Substitutions in a nanobody designed against bacterial NusG

The target was the transcription termination/antitermination protein NusG: MITDQEKNWYVVRCFSGHEKKVREYLLEQIEEQGLNDRITDILIPTETVIEIRAGKKRTKEKNFFPGYILLEGVYDENVNNLVSNAPSVIGFLKADKNKKVPAPLKQDEVDRILGKVTHNKEVVASGGLVEIPFKKGDLVRVVDGPFKGFDGNIEEVYPEKLKLIVLVSIFGRKTPVEVDVNQVEPES

The starting binder was a nanobody, numbered here sequentially along its chain: QVQLQESGGGLVQAGGSLRLSCAASGRSIGFYNAGWFRQAPGTEREFVAAIISVGGITYYADSVKGRFTISIDKAKNTVYLQMNSLKPEDTAVYYCAAAGNYLSEDTADYWGQGTQVTVSS

Predicted starting complex, target first:
């Protein structure tokens, strides 16, 4: 039987926080074992968060899928052995525990996950940095979190933490509350 | 461990063309987002172009759109920057860069040494 060698995306489970070390190990082993034609991509599912610190923009990656790595390739025994024996790797994610072969991601899962990963990379690669559009004195509305629906003026901006202190009116009293920059919109 | 080596820089008259090459070694460049940055004396290093590992999508700074083309040859493990219709403003040291994820000056994992491009009027 001639098997079609289609590349698919697979999920690999690893210890949370070890994703970068696992990716580095696998990349080195792919080169050493000559598996570049079998494994063609390894992605850590991160989104880009822009920090502004003292007026300078800094880029920070936030993993939105901790303990998981995405691997594009042709699954076979050599790929399974490489991945399963890597330090901090638990193994390929399987459809159920009785299956010996991992299920590839479904196309809608691929499109959603890679679309989010690709979108973040597109924003950075285009130089389209997301600036914090807020400064002290700006009027904002809280649109998420425990203070949703309140309006107030920004008292302080903490660019390093992507936090704002907003003076909201609670029961007729101006009350400083801490919110994430993603939890507010400009009032205008 | 990826090592990046640029080549192809030089002196060219305005309106001319150059093709920069960035040879990668150690690992396949196909695992990375790769791109070009440039720095003129007295300025900050600025983004020029990038090619994204997923899907091969390309991005360009507004100042070079339509004139520069980034490409990759995975078999040669090399990233190219074709620069056409060069202007004196394009004079800079051009750096190749690669990142495992987000590619920016702050997040690039690997840099080349740079190659000088000088565009005379």

The site on NusG comprised a helix bearing R23, E24, L27 and I30, strands running through D41, L43 and T46 and through T59 and E61, and a helical stretch from L114 to A125. The binder's CDR1 lay against the first helix and D41, CDR2 faced L43 and the stretch around K121, and CDR3 reached across T46, T48, T59 and E61. All structures and outcomes here are model predictions, plausible but untested by experiment.

1. The first variant was L103H, in CDR3, where the leucine only grazed target V124. With this substitution, the complex was predicted to form far less readily than with the starting design. The model could not place the binder reliably. So light a contact does not explain the loss, though the leucine may have supported the loop's shape.

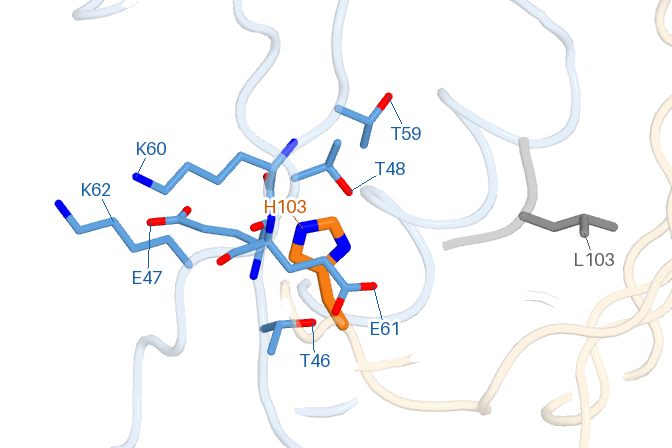
L103H overlaid on the starting pose near target T48, T59 and E61, with the old side chain gray, the new one orange and target residues blue. Throughout, dashed lines are the polar contacts of just the one model drawn; some don't hold up in repeat predictions, and the text doesn't count them.

2. I52D and S53R changed neighbors in CDR2. The isoleucine had rested against target K121, and the serine had brushed D41 and K121. Predicted binding went up, and the pair entered the running best. R53 formed a salt bridge with target D41, despite lying near the like charge of R23, while D52 found no steady partner. Binder N101 and D106 gained hydrogen bonds to the target backbone at I44 and T59, though V54 left target L43 and N101 left E61. The salt bridge is a plausible cause, but the two substitutions were not tested separately.

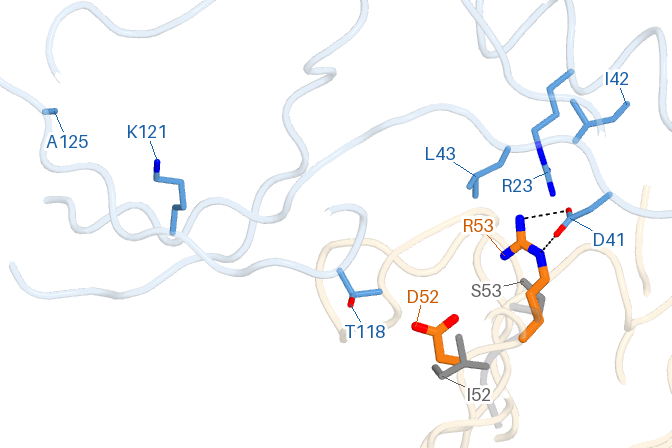
I52D and S53R with target R23, D41, L43 and K121.

3. D52L replaced that aspartate, which had no stable contact with the target. Upon this substitution, the modelled complex formed less readily. The leucine only skimmed target T118 and K121. Even without a fixed partner, the negative charge may have been useful near the lysine.

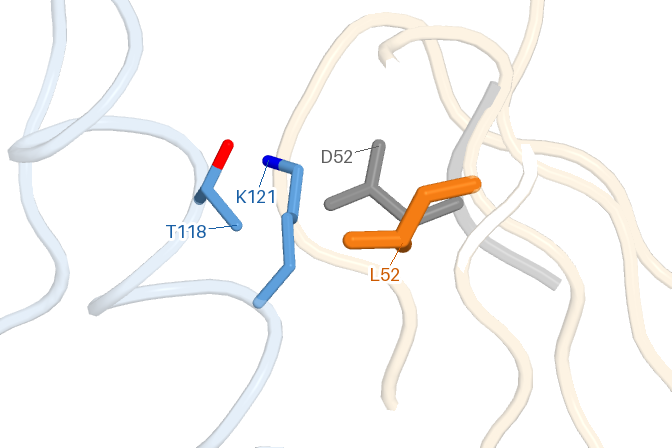
D52L with target T118 and K121.

4. D52S came with Y102A in CDR3, where the tyrosine lay against target T48 and T59 and hydrogen-bonded through its backbone to E61. Relative to the running best, this variant was expected to bind far worse. No dependable arrangement of the complex emerged. Losing the charge, the large ring or both could have been responsible.

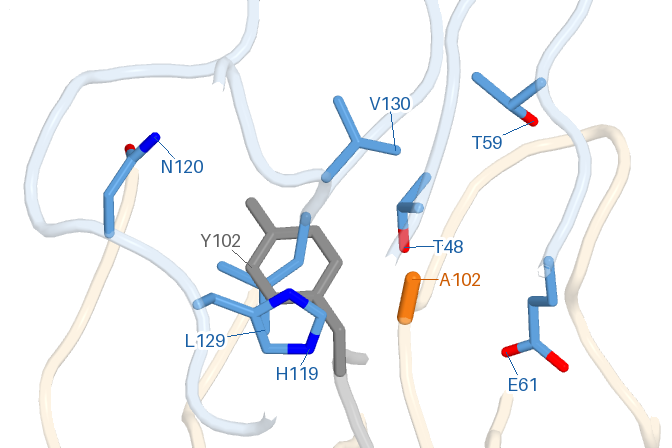
Y102A with target residues including T48, T59 and E61.

5. D52R reversed the charge of the same unpartnered aspartate. Applied to the running best, it was predicted to yield a much looser binder. Its position on the target became uncertain. Repulsion from target K121 is a reasonable inference, and it fits the milder penalty for neutral leucine.

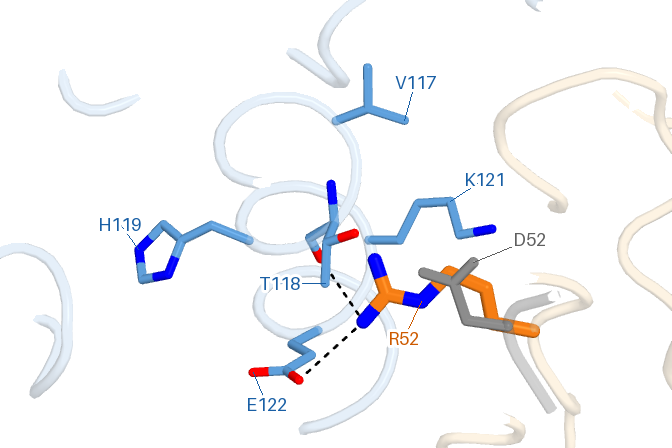
D52R with target T118, K121 and E122.

6. G26D altered a CDR1 glycine at the edge of target E31, and R53I replaced the arginine paired with target D41. The predicted outcome was a large loss of affinity. The model settled on no convincing complex. Isoleucine cannot make the salt bridge, and aspartate might be repelled by E31, but their shares of the loss are unknown.

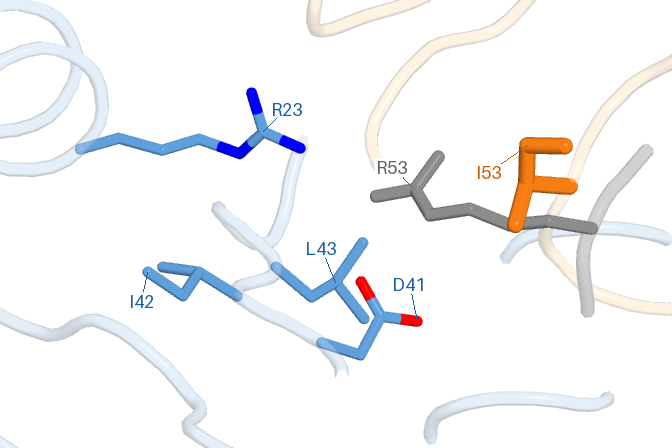
R53I with target R23, D41, I42 and L43.

7. F31Y was combined with Y102I. Binder F31 nestled among target L27, I30, I39, T40 and D41, with a backbone hydrogen bond to R23, while Y102 covered T48 and T59. With both substitutions, the complex was expected to form about as readily, and the running best was retained. Y31 gave up packing with I30 and I39 but hydrogen-bonded to target N36 and the backbone of I39. I102 kept T48 and the backbone bond to E61, exchanging T59 for K121, and binder N101 lost its bond to I44. Gains and losses seem to have balanced.

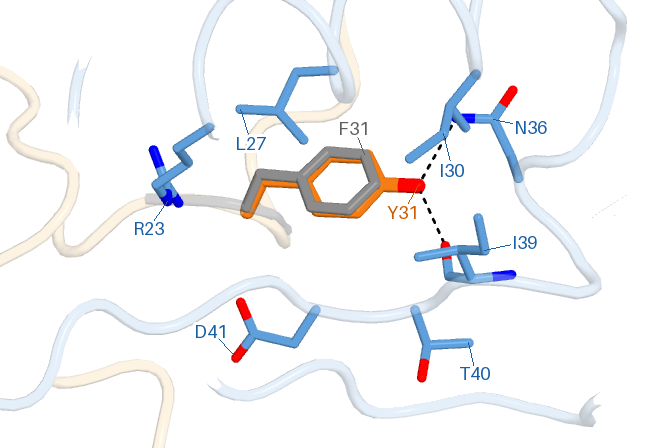
F31Y with target R23, L27, I30, N36, I39, T40 and D41.

8. D109K changed a CDR3 aspartate that lightly touched target K20. Predicted binding went down sharply. The binder could no longer be docked with confidence. A lysine facing another lysine probably turned a weak attraction into repulsion, although an effect on the loop itself is also possible.

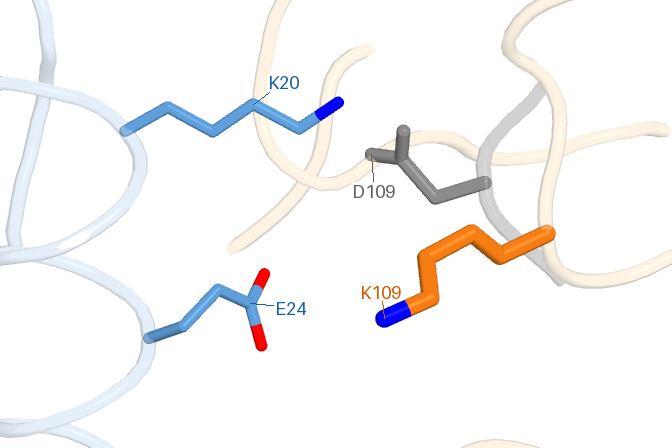
D109K with target K20 and E24.

9. N101T replaced the CDR3 asparagine that hydrogen-bonded to target T46 and the backbone of I44. Upon this change, the computed complex formed less readily. The threonine instead touched K20 and hydrogen-bonded to E61, and the binder shifted. Binder Y32, D52 and I57 picked up target E24, K121 and T118, respectively, but F31 withdrew from I30 and I39, and R53 lost its packing against D41. The longer amide side chain apparently held an alignment worth more than the new contacts.

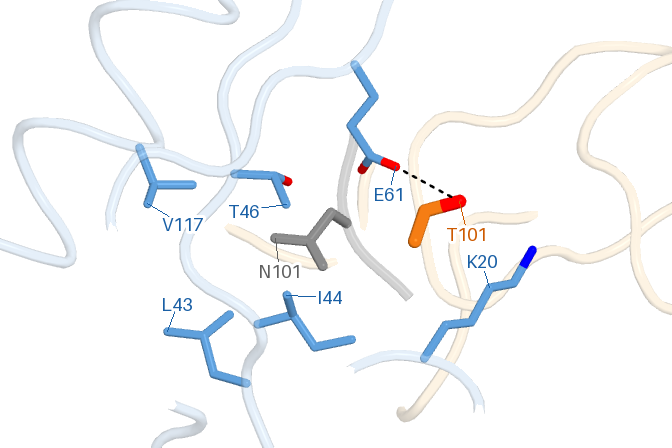
N101T with target K20, I44, T46 and E61.

10. Y32R changed a CDR1 tyrosine in glancing contact with target R23, E24 and L27. Compared with the running best, it was predicted to bind much worse. The model gave no trustworthy placement. Although E24 offered an opposite charge, repulsion from R23 or loss of the ring's support for the binder's loops may have mattered more.

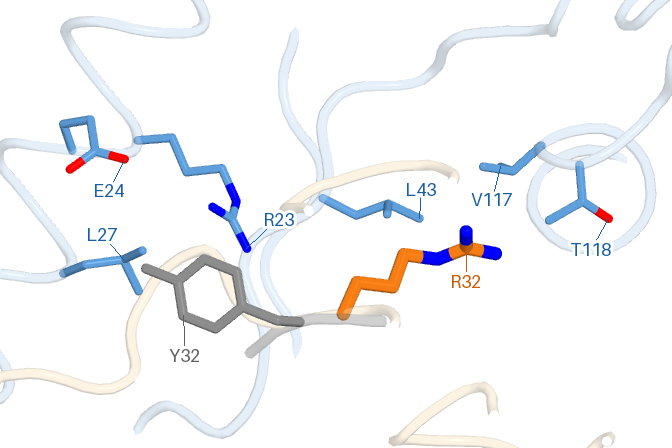
Y32R overlaid on the earlier pose, with target R23, E24 and L27.

11. G100I and S104Y enlarged small CDR3 residues, the glycine just reaching target R23 and L43 and the serine just reaching T59. Together they yielded a far looser binder in the prediction. I100 pressed against target K20, R23 and E24, and Y104 against T59. The binder moved, bringing Y32 onto target E24 and Y102 onto E61 but pulling F31 away from I30, I39 and T40. The added bulk, at either position, probably levered F31 out of its seat.

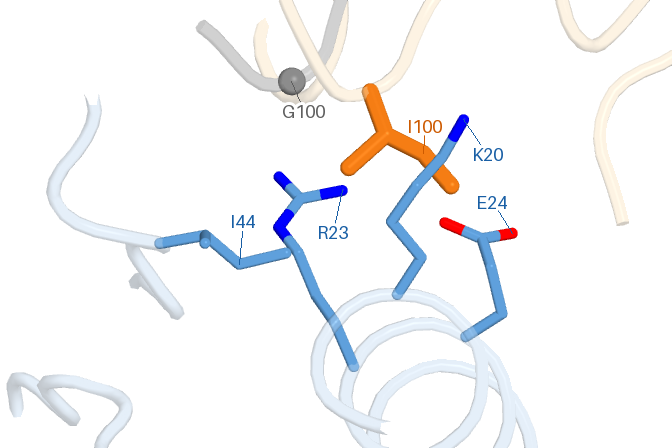
G100I with target K20, R23, E24 and I44.

12. F31E and Y102L replaced the ring seated by target L27, I30 and I39 and the ring lying over T48 and T59. The computed result was a steep drop in affinity. No well-defined complex was found. A carboxylate is poorly suited to a largely hydrophobic patch beside target D41, making F31E the likelier cause, though the leucine cannot be cleared.

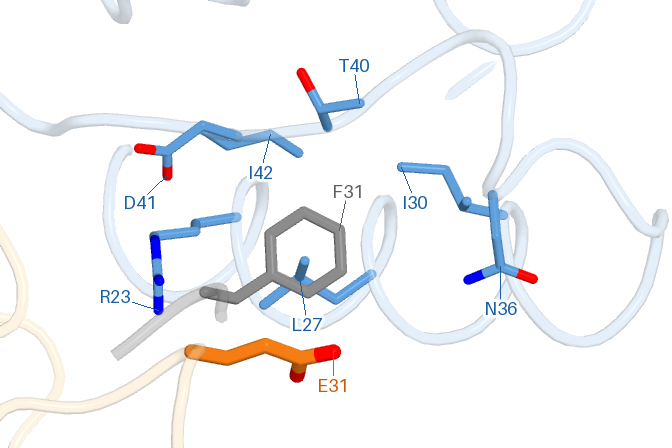
F31E with target R23, L27, I30, T40 and D41.

13. G100L, on its own, replaced the glycine close to target R23 and L43. With it, the complex was predicted to form far less readily. The binder's orientation was left unresolved. This isolated position 100 and suggested that it lacks room for a large side chain, or needs a backbone conformation that favors glycine.

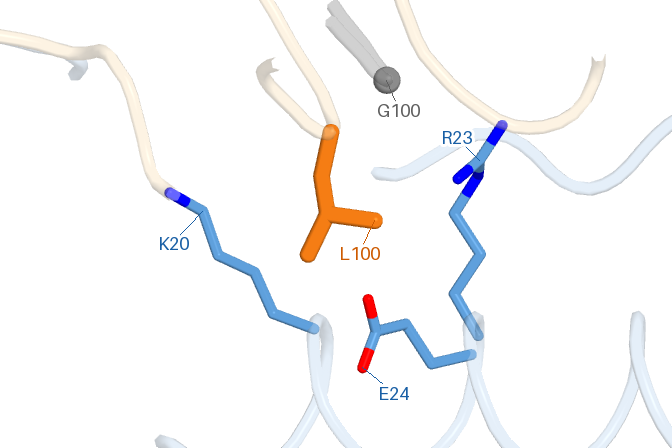
G100L with target K20, R23 and E24.

14. F31Y, at the ring beside target L27 and I30, was paired with G100R, at the glycine near R23. Expected binding fell greatly. Again the model offered no reliable complex. Since Y31 had been tolerated in variant 7, suspicion falls on the arginine, which added both bulk and a positive charge near target K20 and R23.

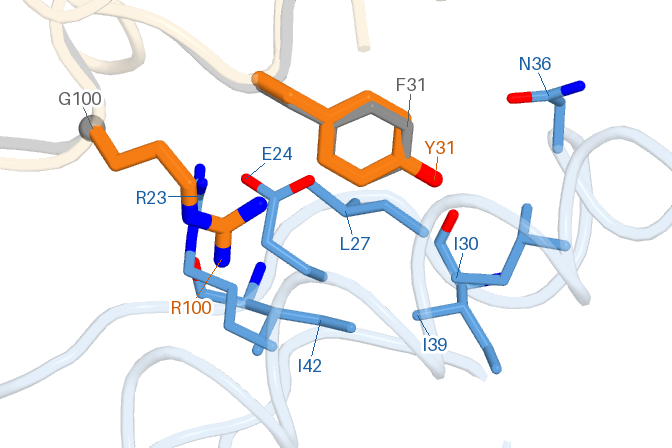
F31Y and G100R overlaid on the earlier pose, with target R23, E24, L27 and I30.

15. G26A added a methyl group to the CDR1 glycine that skirted target E31. Upon this substitution, the modelled complex formed more readily, and A26 joined D52 and R53 in the running best. The alanine's own contact remained marginal. Elsewhere, binder D52 gained a salt bridge to target K121, Y102 also reached K121, and N101 regained E61. Local contacts do not explain the gain; alanine may have steadied CDR1 by restricting its backbone.

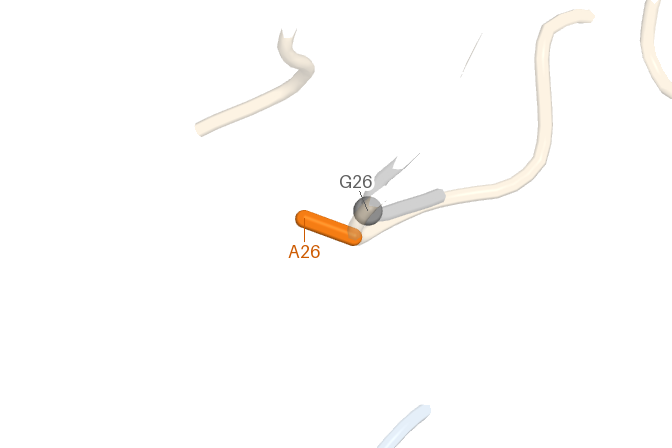
G26A, with no target residue close enough to be drawn.

16. N33D changed a CDR1 asparagine that by then only brushed target K121. Relative to the running best, this variant was predicted to bind better, and it was kept. D33 formed a salt bridge with K121. Binder D52 and the backbone of G55 gained hydrogen bonds to target T118, while N101 lost E61. Adding a charge with almost no change in shape likely secured the lysine without crowding it.

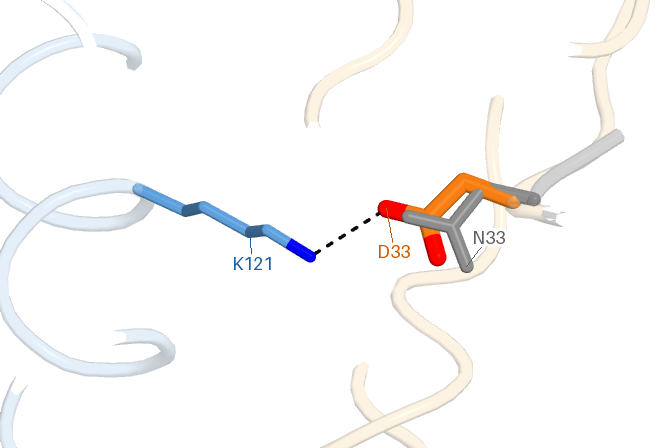
N33D with target K121.

The best design overall carried G26A, N33D, I52D and S53R. It had a confidently modelled interface and was predicted to bind far better than the start.

Its sequence was: QVQLQESGGGLVQAGGSLRLSCAASARSIGFYDAGWFRQAPGTEREFVAAIDRVGGITYYADSVKGRFTISIDKAKNTVYLQMNSLKPEDTAVYYCAAAGNYLSEDTADYWGQGTQVTVSS

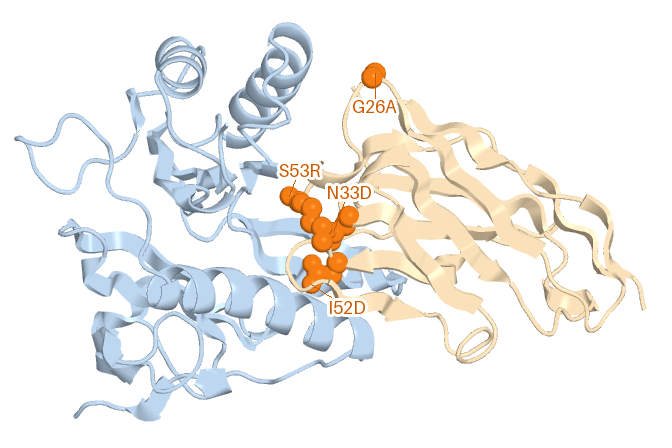
The final complex, with the target pale blue, the binder pale orange and side chains differing from the start as orange spheres.

On this target, the predictions favored complementary charges: aspartates at binder positions 33 and 52 for target K121, arginine at 53 for D41, and the original R27 for E24. They favored an aromatic ring at binder position 31, seated by target L27, I30 and I39, and asparagine at 101 to hydrogen-bond with T46. A large side chain at 102 covered target T48, with tyrosine retained and isoleucine tolerated alongside F31Y. Binder S104, D106 and T107 completed the contact around target T59, and alanine was preferred to glycine at 26.

The predictions argued against large side chains at binder position 100, positive charges at 32, 52 or 109, histidine at 103 and, less certainly, an acid at 31. Several residues that hardly touched NusG proved sensitive to substitution, and new contacts did not compensate when the binder shifted and F31 lost part of its seat.